The target is a bacterial phosphoribosyl-AMP cyclohydrolase.

Target sequence: MRPDFERNGGLIRVIAQDAVTYEVLMDAFMSEEAFDETMRTGRVVYYSRSRMRIWRKGEESGHVQLVRSIRINCNRDALLILVEQVGLAACHDGYRSCYYREITDDGWKVISERVFDPQVVYGKKGT

Starting minibinder sequence: SLYEILKMGSTPENIAFVIADFLYYYSKGLVTERQKEEFLERIEKDYLTNEEAREFVKKYLSPFYNKLFEEFLKKYQ

Here is the predicted structure of the unmutated complex.
């Protein structure tokens, strides 16, 4: 059985979830090429719609996602991937989860602590 | 799993990853005594004896995680 890439213009939705705690870490898209590479390597590979290219998450920073289980939805157009998130943080802002803001009566509030300093991982401070 | 991350190589980056992952799962009660012992052995081997690793870890981890690590180390000194 393969994901139904034809239904949705060549891309499927992927949800990455922590394999131990089941915390939802992020969502993104996967092309058929990215899916095949994920299956072959055991590291999650996405497709970046904004850059229109394969996105090997963590290739440069080391924050790779190691596959532990792959589940497909009933329509075969989305995956749930249970992962081990190397470096703990899935979010490029240094948070464990990209879902680090929660809506409240007073607006959106940050609900978690950063794991790492994103300027150390992804950039340099100016002088 | 935590065990796979504990097997990563000895670069300052990998040691920082090991520390972050250990602290998170340890704080949730999801680390066995054996995994804790293996972590402490790894820290002694690759962190306490390696100034470059110590400097990188301090810069890499957020203030919150740096504080968690310091508190953990005081407990086991």
């Amino acid at each position: 059985m393969r994901p139904d890439f034809e239904r949705n213009g060549g891309l499927i939705r992927v949800i990455a979830q922590d394999a131990v705690t089941y915390e939802v870490l992020m969502d993104a898209f996967m092309s058929e090429e990215a899916f095949d590479e994920t299956m072959r390597t055991g590291r999650v590979v996405y497709y970046s719609r904004s850059r229109m290219r394969i996105w090997r998450k963590g290739e440069e920073s080391g924050h790779v996602q190691l596959v532990r289980s792959i589940r497909i939805n009933c329509n075969r157009d989305a995956l749930l991937i249970l992962v081990e998130q190397v470096g703990l943080a899935a979010c490029h802002d240094g948070y464990r989860s990209c879902y680090y803001r929660e809506i409240t009566d007073d607006g959106w509030k940050v609900i978690s602590e950063r794991v790492f300093d994103p300027q150390v991982v992804y950039g340099k401070k100016g002088t | 799993s935590l065990y796979e991350i504990l097997k990563m190589g000895s670069t300052p980056e990998n040691i920082a990853f090991v520390i972050a992952d250990f602290l998170y799962y340890y704080s949730k009660g999801l680390v066995t005594e054996r995994q804790k012992e293996e972590f402490l052995e790894r820290i002694e081997k690759d962190y306490l004896t390696n100034e470059e690793a110590r400097e990188f870890v301090k810069k890499y981890l957020s203030p919150f995680y740096n504080k968690l690590f310091e508190e953990f180390l005081k407990k086991y000194q």

All structures and binding outcomes here are computational predictions, and none has been checked by experiment.

## Mutant 1: S62Y

S62Y is predicted to bind more weakly than the starting design, which remains the parent sequence. The binder's S62 sits in a loop, where it rests against target R114, hydrogen bonds to that residue's backbone, and pairs its own backbone with that of target V115. With tyrosine here, the binder cannot be placed reliably on the target. A large ring probably does not fit where the chains run so close.

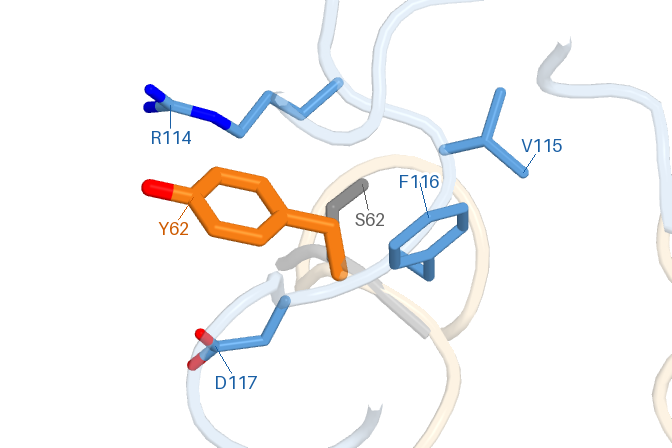
S62Y, with the old side chain in gray, the new one in orange, and target R114, V115, F116 and D117 in blue. Here and below, any dashes link polar atoms that lie close in one sampled model; the description keeps to bonds found in a majority of the models.

## Mutant 2: F64Y

F64Y is predicted to be tolerated, with affinity about unchanged. Either ring, projecting from the binder's fourth helix, lies against target E113, and the added hydroxyl finds no partner there. Binder I5 picks up a backbone hydrogen bond to target E84, to no evident benefit. The mutation is not kept.

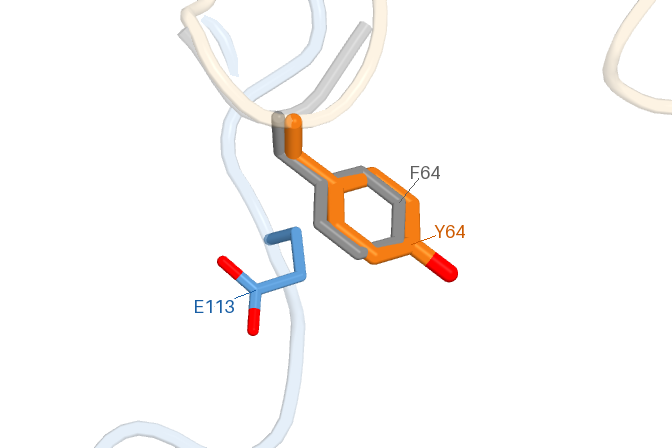
F64Y beside target E113.

## Mutant 3: L2A/F56V

L2A/F56V is expected to enhance affinity and becomes the parent sequence. Binder L2, in the N-terminal loop, only grazes target E84, as F56 in the third helix does target V120. Neither smaller replacement makes lasting contact.

The surrounding interface shifts. Binder F17 and A20 now meet target F116, and binder Y60 meets target V120. In exchange, F17 leaves target G62 and V86, and Y60 loses its hydrogen bond to target H63. Trimming peripheral bulk may let the binder settle differently, though neither mutation can be credited alone.

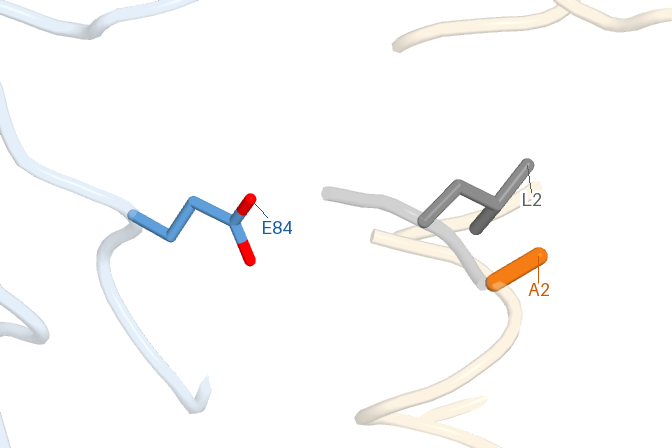
L2A near target E84.

## Mutant 4: A2L/D21P/L61V

A2L/D21P/L61V is predicted to be severely damaging and is discarded. In the parent sequence, binder L61 leans on target F116, D21 brushes target L88, and A2 has no stable partner. The mutant has no dependable binding mode. Proline is a natural suspect, since position 21 lies in the first helix and proline cannot donate a helical backbone hydrogen bond. Shortening L61 could also contribute.

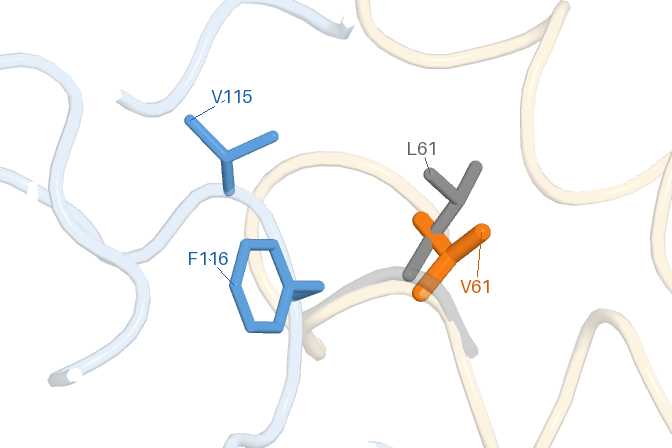
L61V with target V115 and F116.

## Mutant 5: A2E/E4Q/D21S

With A2E/E4Q/D21S, the binder is predicted to bind more tightly, so all three mutations carry forward. Where binder E4 only skims target L66 and E84, Q4 packs against both and hydrogen bonds to E84 through its backbone. Binder E2 makes glancing contact with target E84, and S21 with target G87 and L88. Binder A20 and L61 let go of target F116.

Removing a negative charge beside E84 plausibly helps the loop approach, and a small, neutral serine may suit the nonpolar L88 better than aspartate does. These effects cannot be separated here.

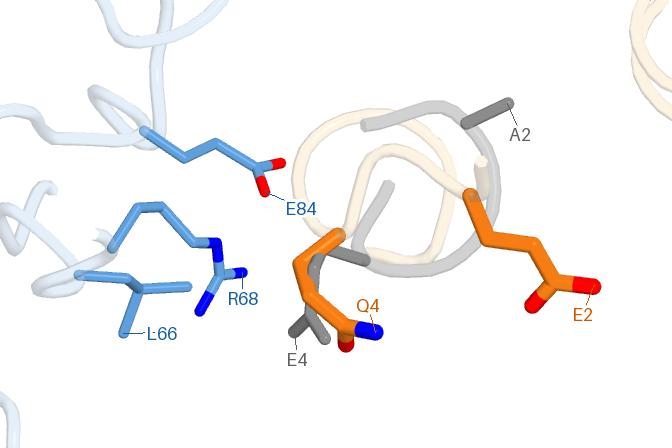
E4Q and A2E with target L66, R68 and E84.

## Mutant 6: E13K

E13K is predicted to be advantageous and joins the parent sequence. The glutamate in the binder's first helix has no lasting contact with the target, whereas lysine hydrogen bonds to the backbone of target E60 and S61. Binder S62 also gains packing against target F116. The likely explanation is that lysine's long, positively charged side chain can donate hydrogen bonds to exposed loop carbonyls, which glutamate cannot do. The acidic E60 may favor the charge reversal too.

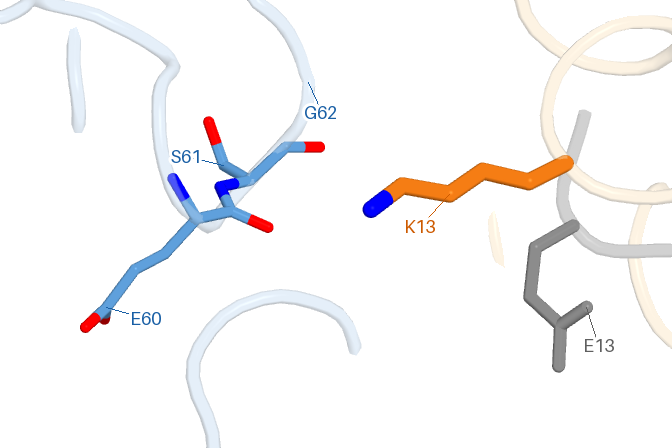
E13K beside target E60, S61 and G62.

## Mutant 7: S21G/L30E/S62D

S21G/L30E/S62D is expected to reduce affinity sharply and is dropped. No trustworthy complex emerges, so only the old contacts offer clues. Binder S21 lightly touches target Q85 and L88, and L30 skims target V20 and T21, while S62 is closely engaged with target R114, V115 and F116. Aspartate may be unwelcome against that stretch of backbone, and glycine could also loosen the first helix.

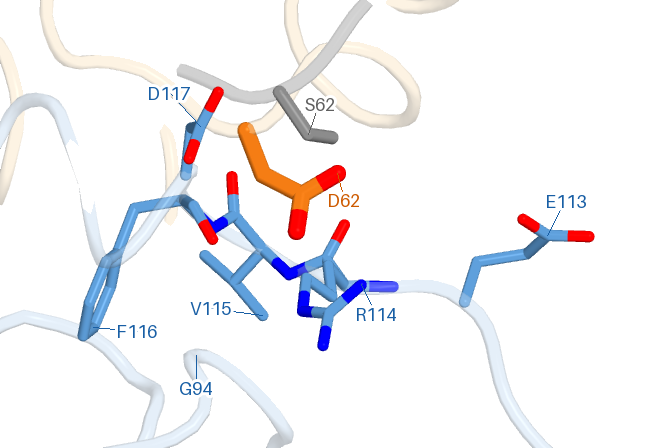
S62D laid onto the parent sequence's pose, with target E113, R114, V115 and F116 among the residues drawn.

## Mutant 8: Y3F/K59Y/F64Y

Y3F/K59Y/F64Y is predicted to bind about as well as the parent sequence, which stays in place. Each position keeps its role: binder F3 lies against target V20, Y59 just reaches target V120, and Y64 rests on target E113. The hydroxyl therefore seems optional at positions 3 and 64. Binder K13 loses its hydrogen bond to target E60 with no clear net cost.

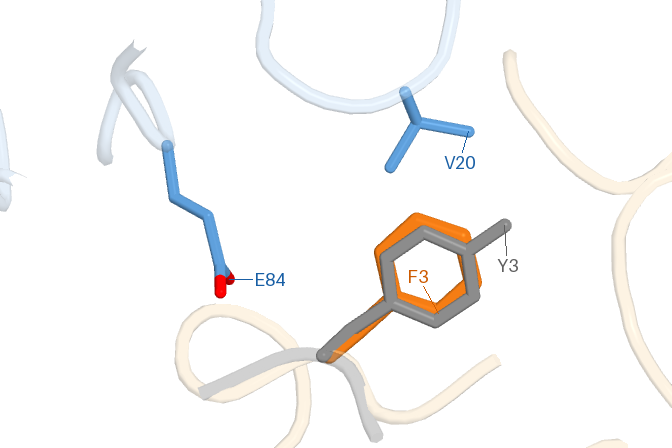
Y3F with target V20 and E84.

## Mutant 9: I5S/Y24R/K59Y

Far weaker binding is predicted for I5S/Y24R/K59Y, and it is set aside. In the parent sequence, binder I5 packs against target E84 and V86, while Y24 hydrogen bonds to target E23 and lies against target L88 and R96. The mutant finds no convincing position on the target. Serine gives up nonpolar bulk, and arginine would bring a positive charge close to R96. Either is a likelier cause than K59Y, which also appears in the tolerated mutant 8.

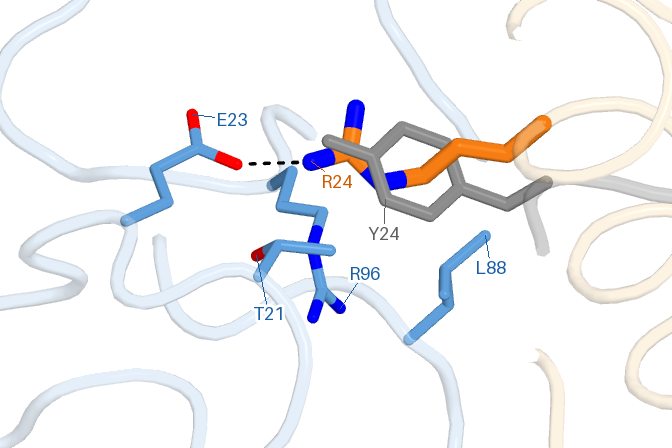
Y24R with target T21, E23, L88 and R96.

## Mutant 10: I5M/F64L

I5M/F64L is predicted to bind much worse, and neither mutation is kept. Binder M5 preserves the backbone hydrogen bond and packing with target E84 but loses target V86. L64 still meets target E113. Elsewhere, binder Y25 gains target L88, while binder Y3, K13 and S62 lose their contacts with target V20, E60 and F116, respectively. Branched isoleucine may fit beside V86 better than flexible methionine, although losing the ring at position 64 could matter as well.

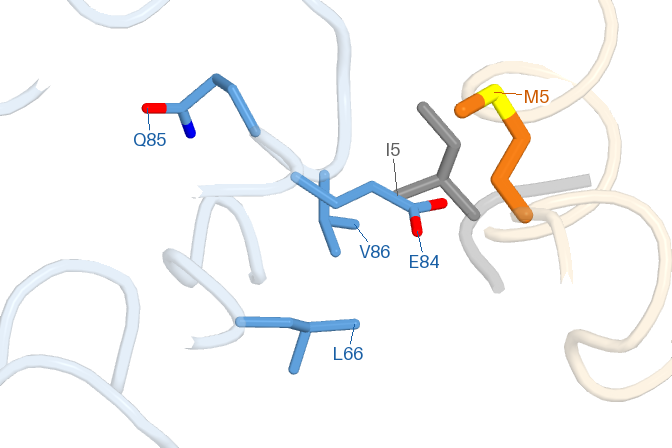
I5M with target L66, E84, Q85 and V86.

## Mutant 11: Y3H/I5F/Y25R

Y3H/I5F/Y25R is predicted to be highly damaging, leaving the parent sequence unchanged. The binder's N-terminal loop largely disengages: H3 and F5 hold no stable contacts, and Q4 loses its backbone hydrogen bond to target E84. Binder Y25 hydrogen bonds to target D18 and R96 and covers target V20 and T21, whereas R25 trades all this for a salt bridge with E84.

Binder K13 also releases target E60 and S61. The salt bridge and some new packing by binder F17 and L30 apparently cannot make up for such widespread losses.

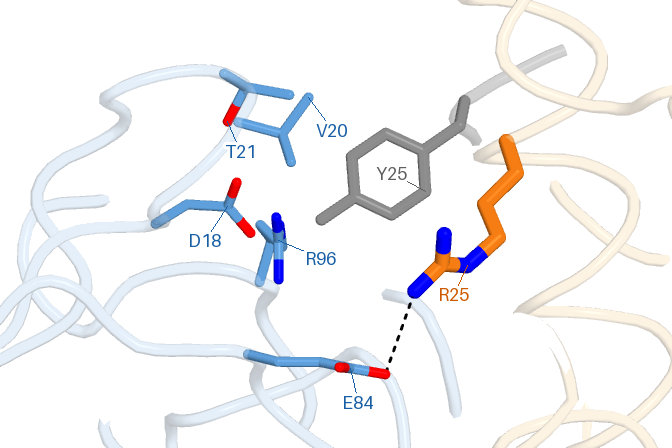
Y25R with target D18, V20, T21, E84 and R96.

## Mutant 12: K13R/Y60F

A large drop in affinity is expected from K13R/Y60F, so it is not adopted. Binder R13 leaves target E60 and S61 for the backbone of target V121. Binder Y60 hydrogen bonds to target H63 and the backbone of target G87, and packs against H63, F116 and V121. F60 instead lies on target V120 and V121, with a backbone hydrogen bond to target D117. Binder F17 also slips off target G62 and V86.

Both mutations are chemically conservative, yet both residues change partners. The tyrosine hydroxyl may be what holds the ring beside H63, but its effect is not isolated.

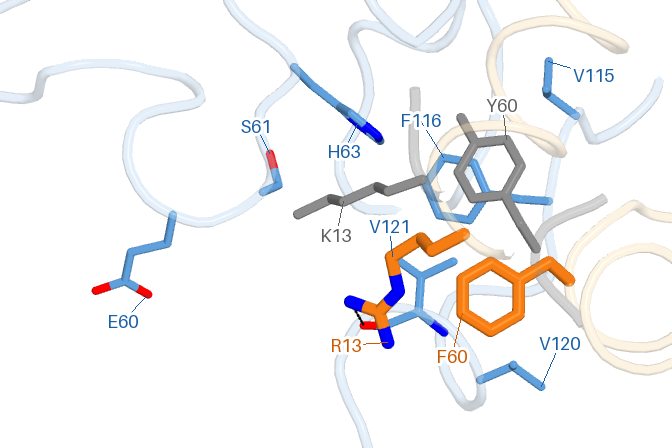
Y60F and K13R with target residues including E60, S61, H63, F116, V120 and V121.

## Mutant 13: Q4S/Y24F

Q4S/Y24F is predicted to bind far more weakly and is discarded. Binder S4 keeps the backbone hydrogen bond to target E84 and swaps glutamine's packing for a side-chain hydrogen bond. F24 stays against target L88 and R96 and gains target T21, but cannot hydrogen bond to target E23. Its neighbor Y25 loses its bond to R96, and binder K13 and S62 lose target E60 and F116. The Y24 hydroxyl may help align this patch, though Q4S could share the blame.

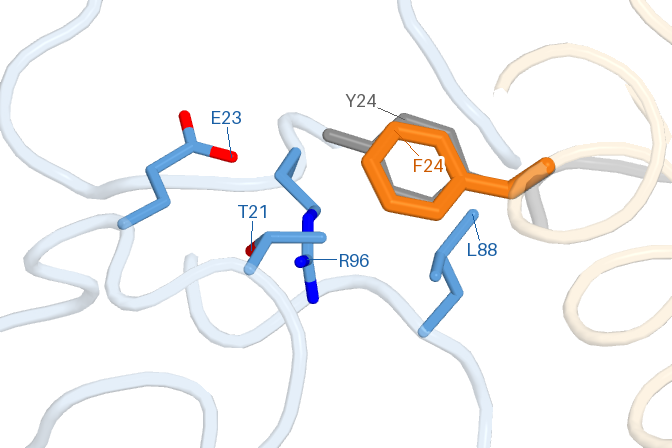
Y24F with target T21, E23, L88 and R96.

## Mutant 14: E2K/L30Q/K59M

E2K/L30Q/K59M is expected to reduce affinity, and the parent sequence stands. Binder positions 2 and 59 remain at the fringe, near target E84 and V120. Q30 sits more firmly on target V20 than leucine does, and binder Y24 and K28 gain contacts with target T21. The contacts do not explain this outcome.

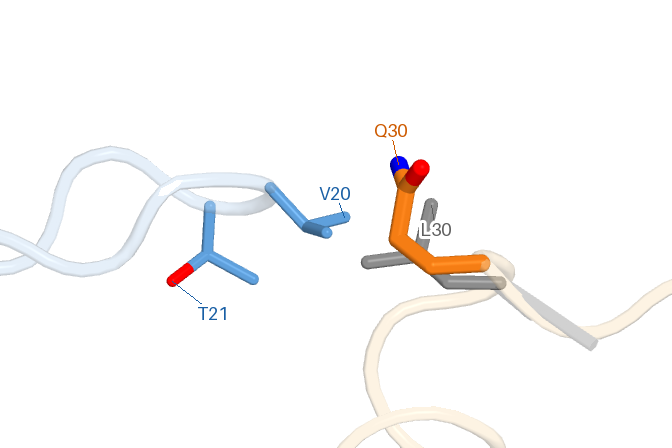
L30Q beside target V20 and T21.

## Mutant 15: S21I/S62Q

The S21I/S62Q mutant is predicted to bind much worse and is not retained. It has no well-defined bound arrangement. Like tyrosine and aspartate, glutamine is larger than binder S62 and may crowd the backbone of target R114 and V115. Isoleucine adds bulk near target Q85 and L88, which could compound the problem.

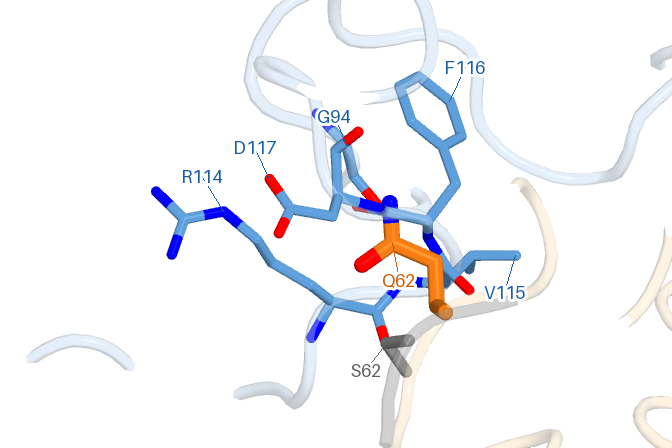
S62Q laid onto the parent sequence's pose, with target G94, R114, V115, F116 and D117.

## Mutant 16: M8V/Y60V/Y65I

M8V/Y60V/Y65I is expected to reduce affinity greatly and is dropped. Binder V8 scarcely reaches target V86, on which methionine rests. V60 replaces tyrosine's network around target H63 with only a backbone hydrogen bond to target D117. I65 keeps target V115 but loses L88 and R114, and binder I5 comes away from target E84. These shorter, branched side chains probably cannot span the distance to the target surface.

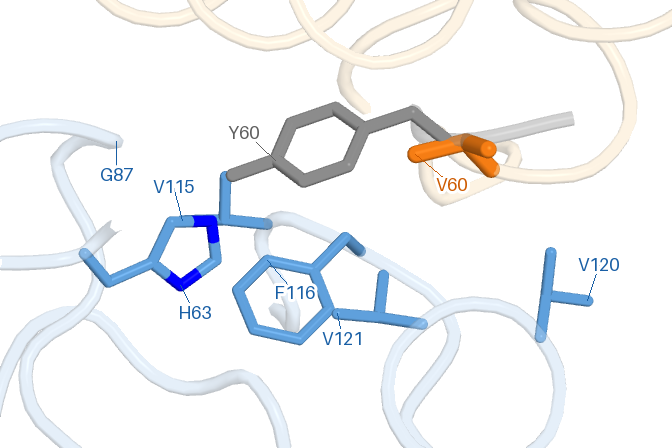
Y60V with target H63, G87, V115, F116, V120 and V121.

## The resulting design

The best design is mutant 6, which carries L2E/E4Q/E13K/D21S/F56V relative to the start. It is predicted to bind far more tightly than the starting design, and its interface is modelled with confidence.

Final sequence: SEYQILKMGSTPKNIAFVIASFLYYYSKGLVTERQKEEFLERIEKDYLTNEEAREVVKKYLSPFYNKLFEEFLKKYQ

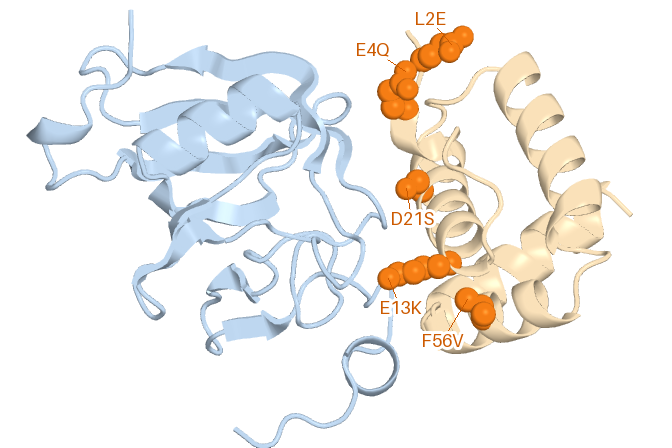
The final complex, with the target in pale blue, the binder in pale orange, and side chains that differ from the start as orange spheres.

## What this target wants from a binder

The predictions favor aromatic residues across the center of the interface, with tyrosine where a polar partner is in reach. Binder Y24 bonds to target E23, Y25 to target D18 and R96, and Y60 to target H63 and G87. Binder F17 covers target G62, H63, V86 and G87, while Y65 covers target L88, R114 and V115. Either phenylalanine or tyrosine appears acceptable at binder positions 3 and 64.

Around that center, they favor hydrogen bonds involving backbone. Lysine at binder position 13 reaches target E60 and S61, and is the only gain traced to a single mutation. A small serine at 62 fits against target R114 and V115. Binder Q4 and I5 hold target E84 through their backbones, while I5 and M8 supply nonpolar packing against target V86. A small, neutral serine appears to suit binder position 21.

The predictions argue most directly against enlarging binder S62. Evidence from combined mutations also cautions against replacing I5, removing the hydroxyls of Y24 or Y60, swapping the central tyrosines for arginine or shorter aliphatic residues, and putting proline, glycine or isoleucine at position 21.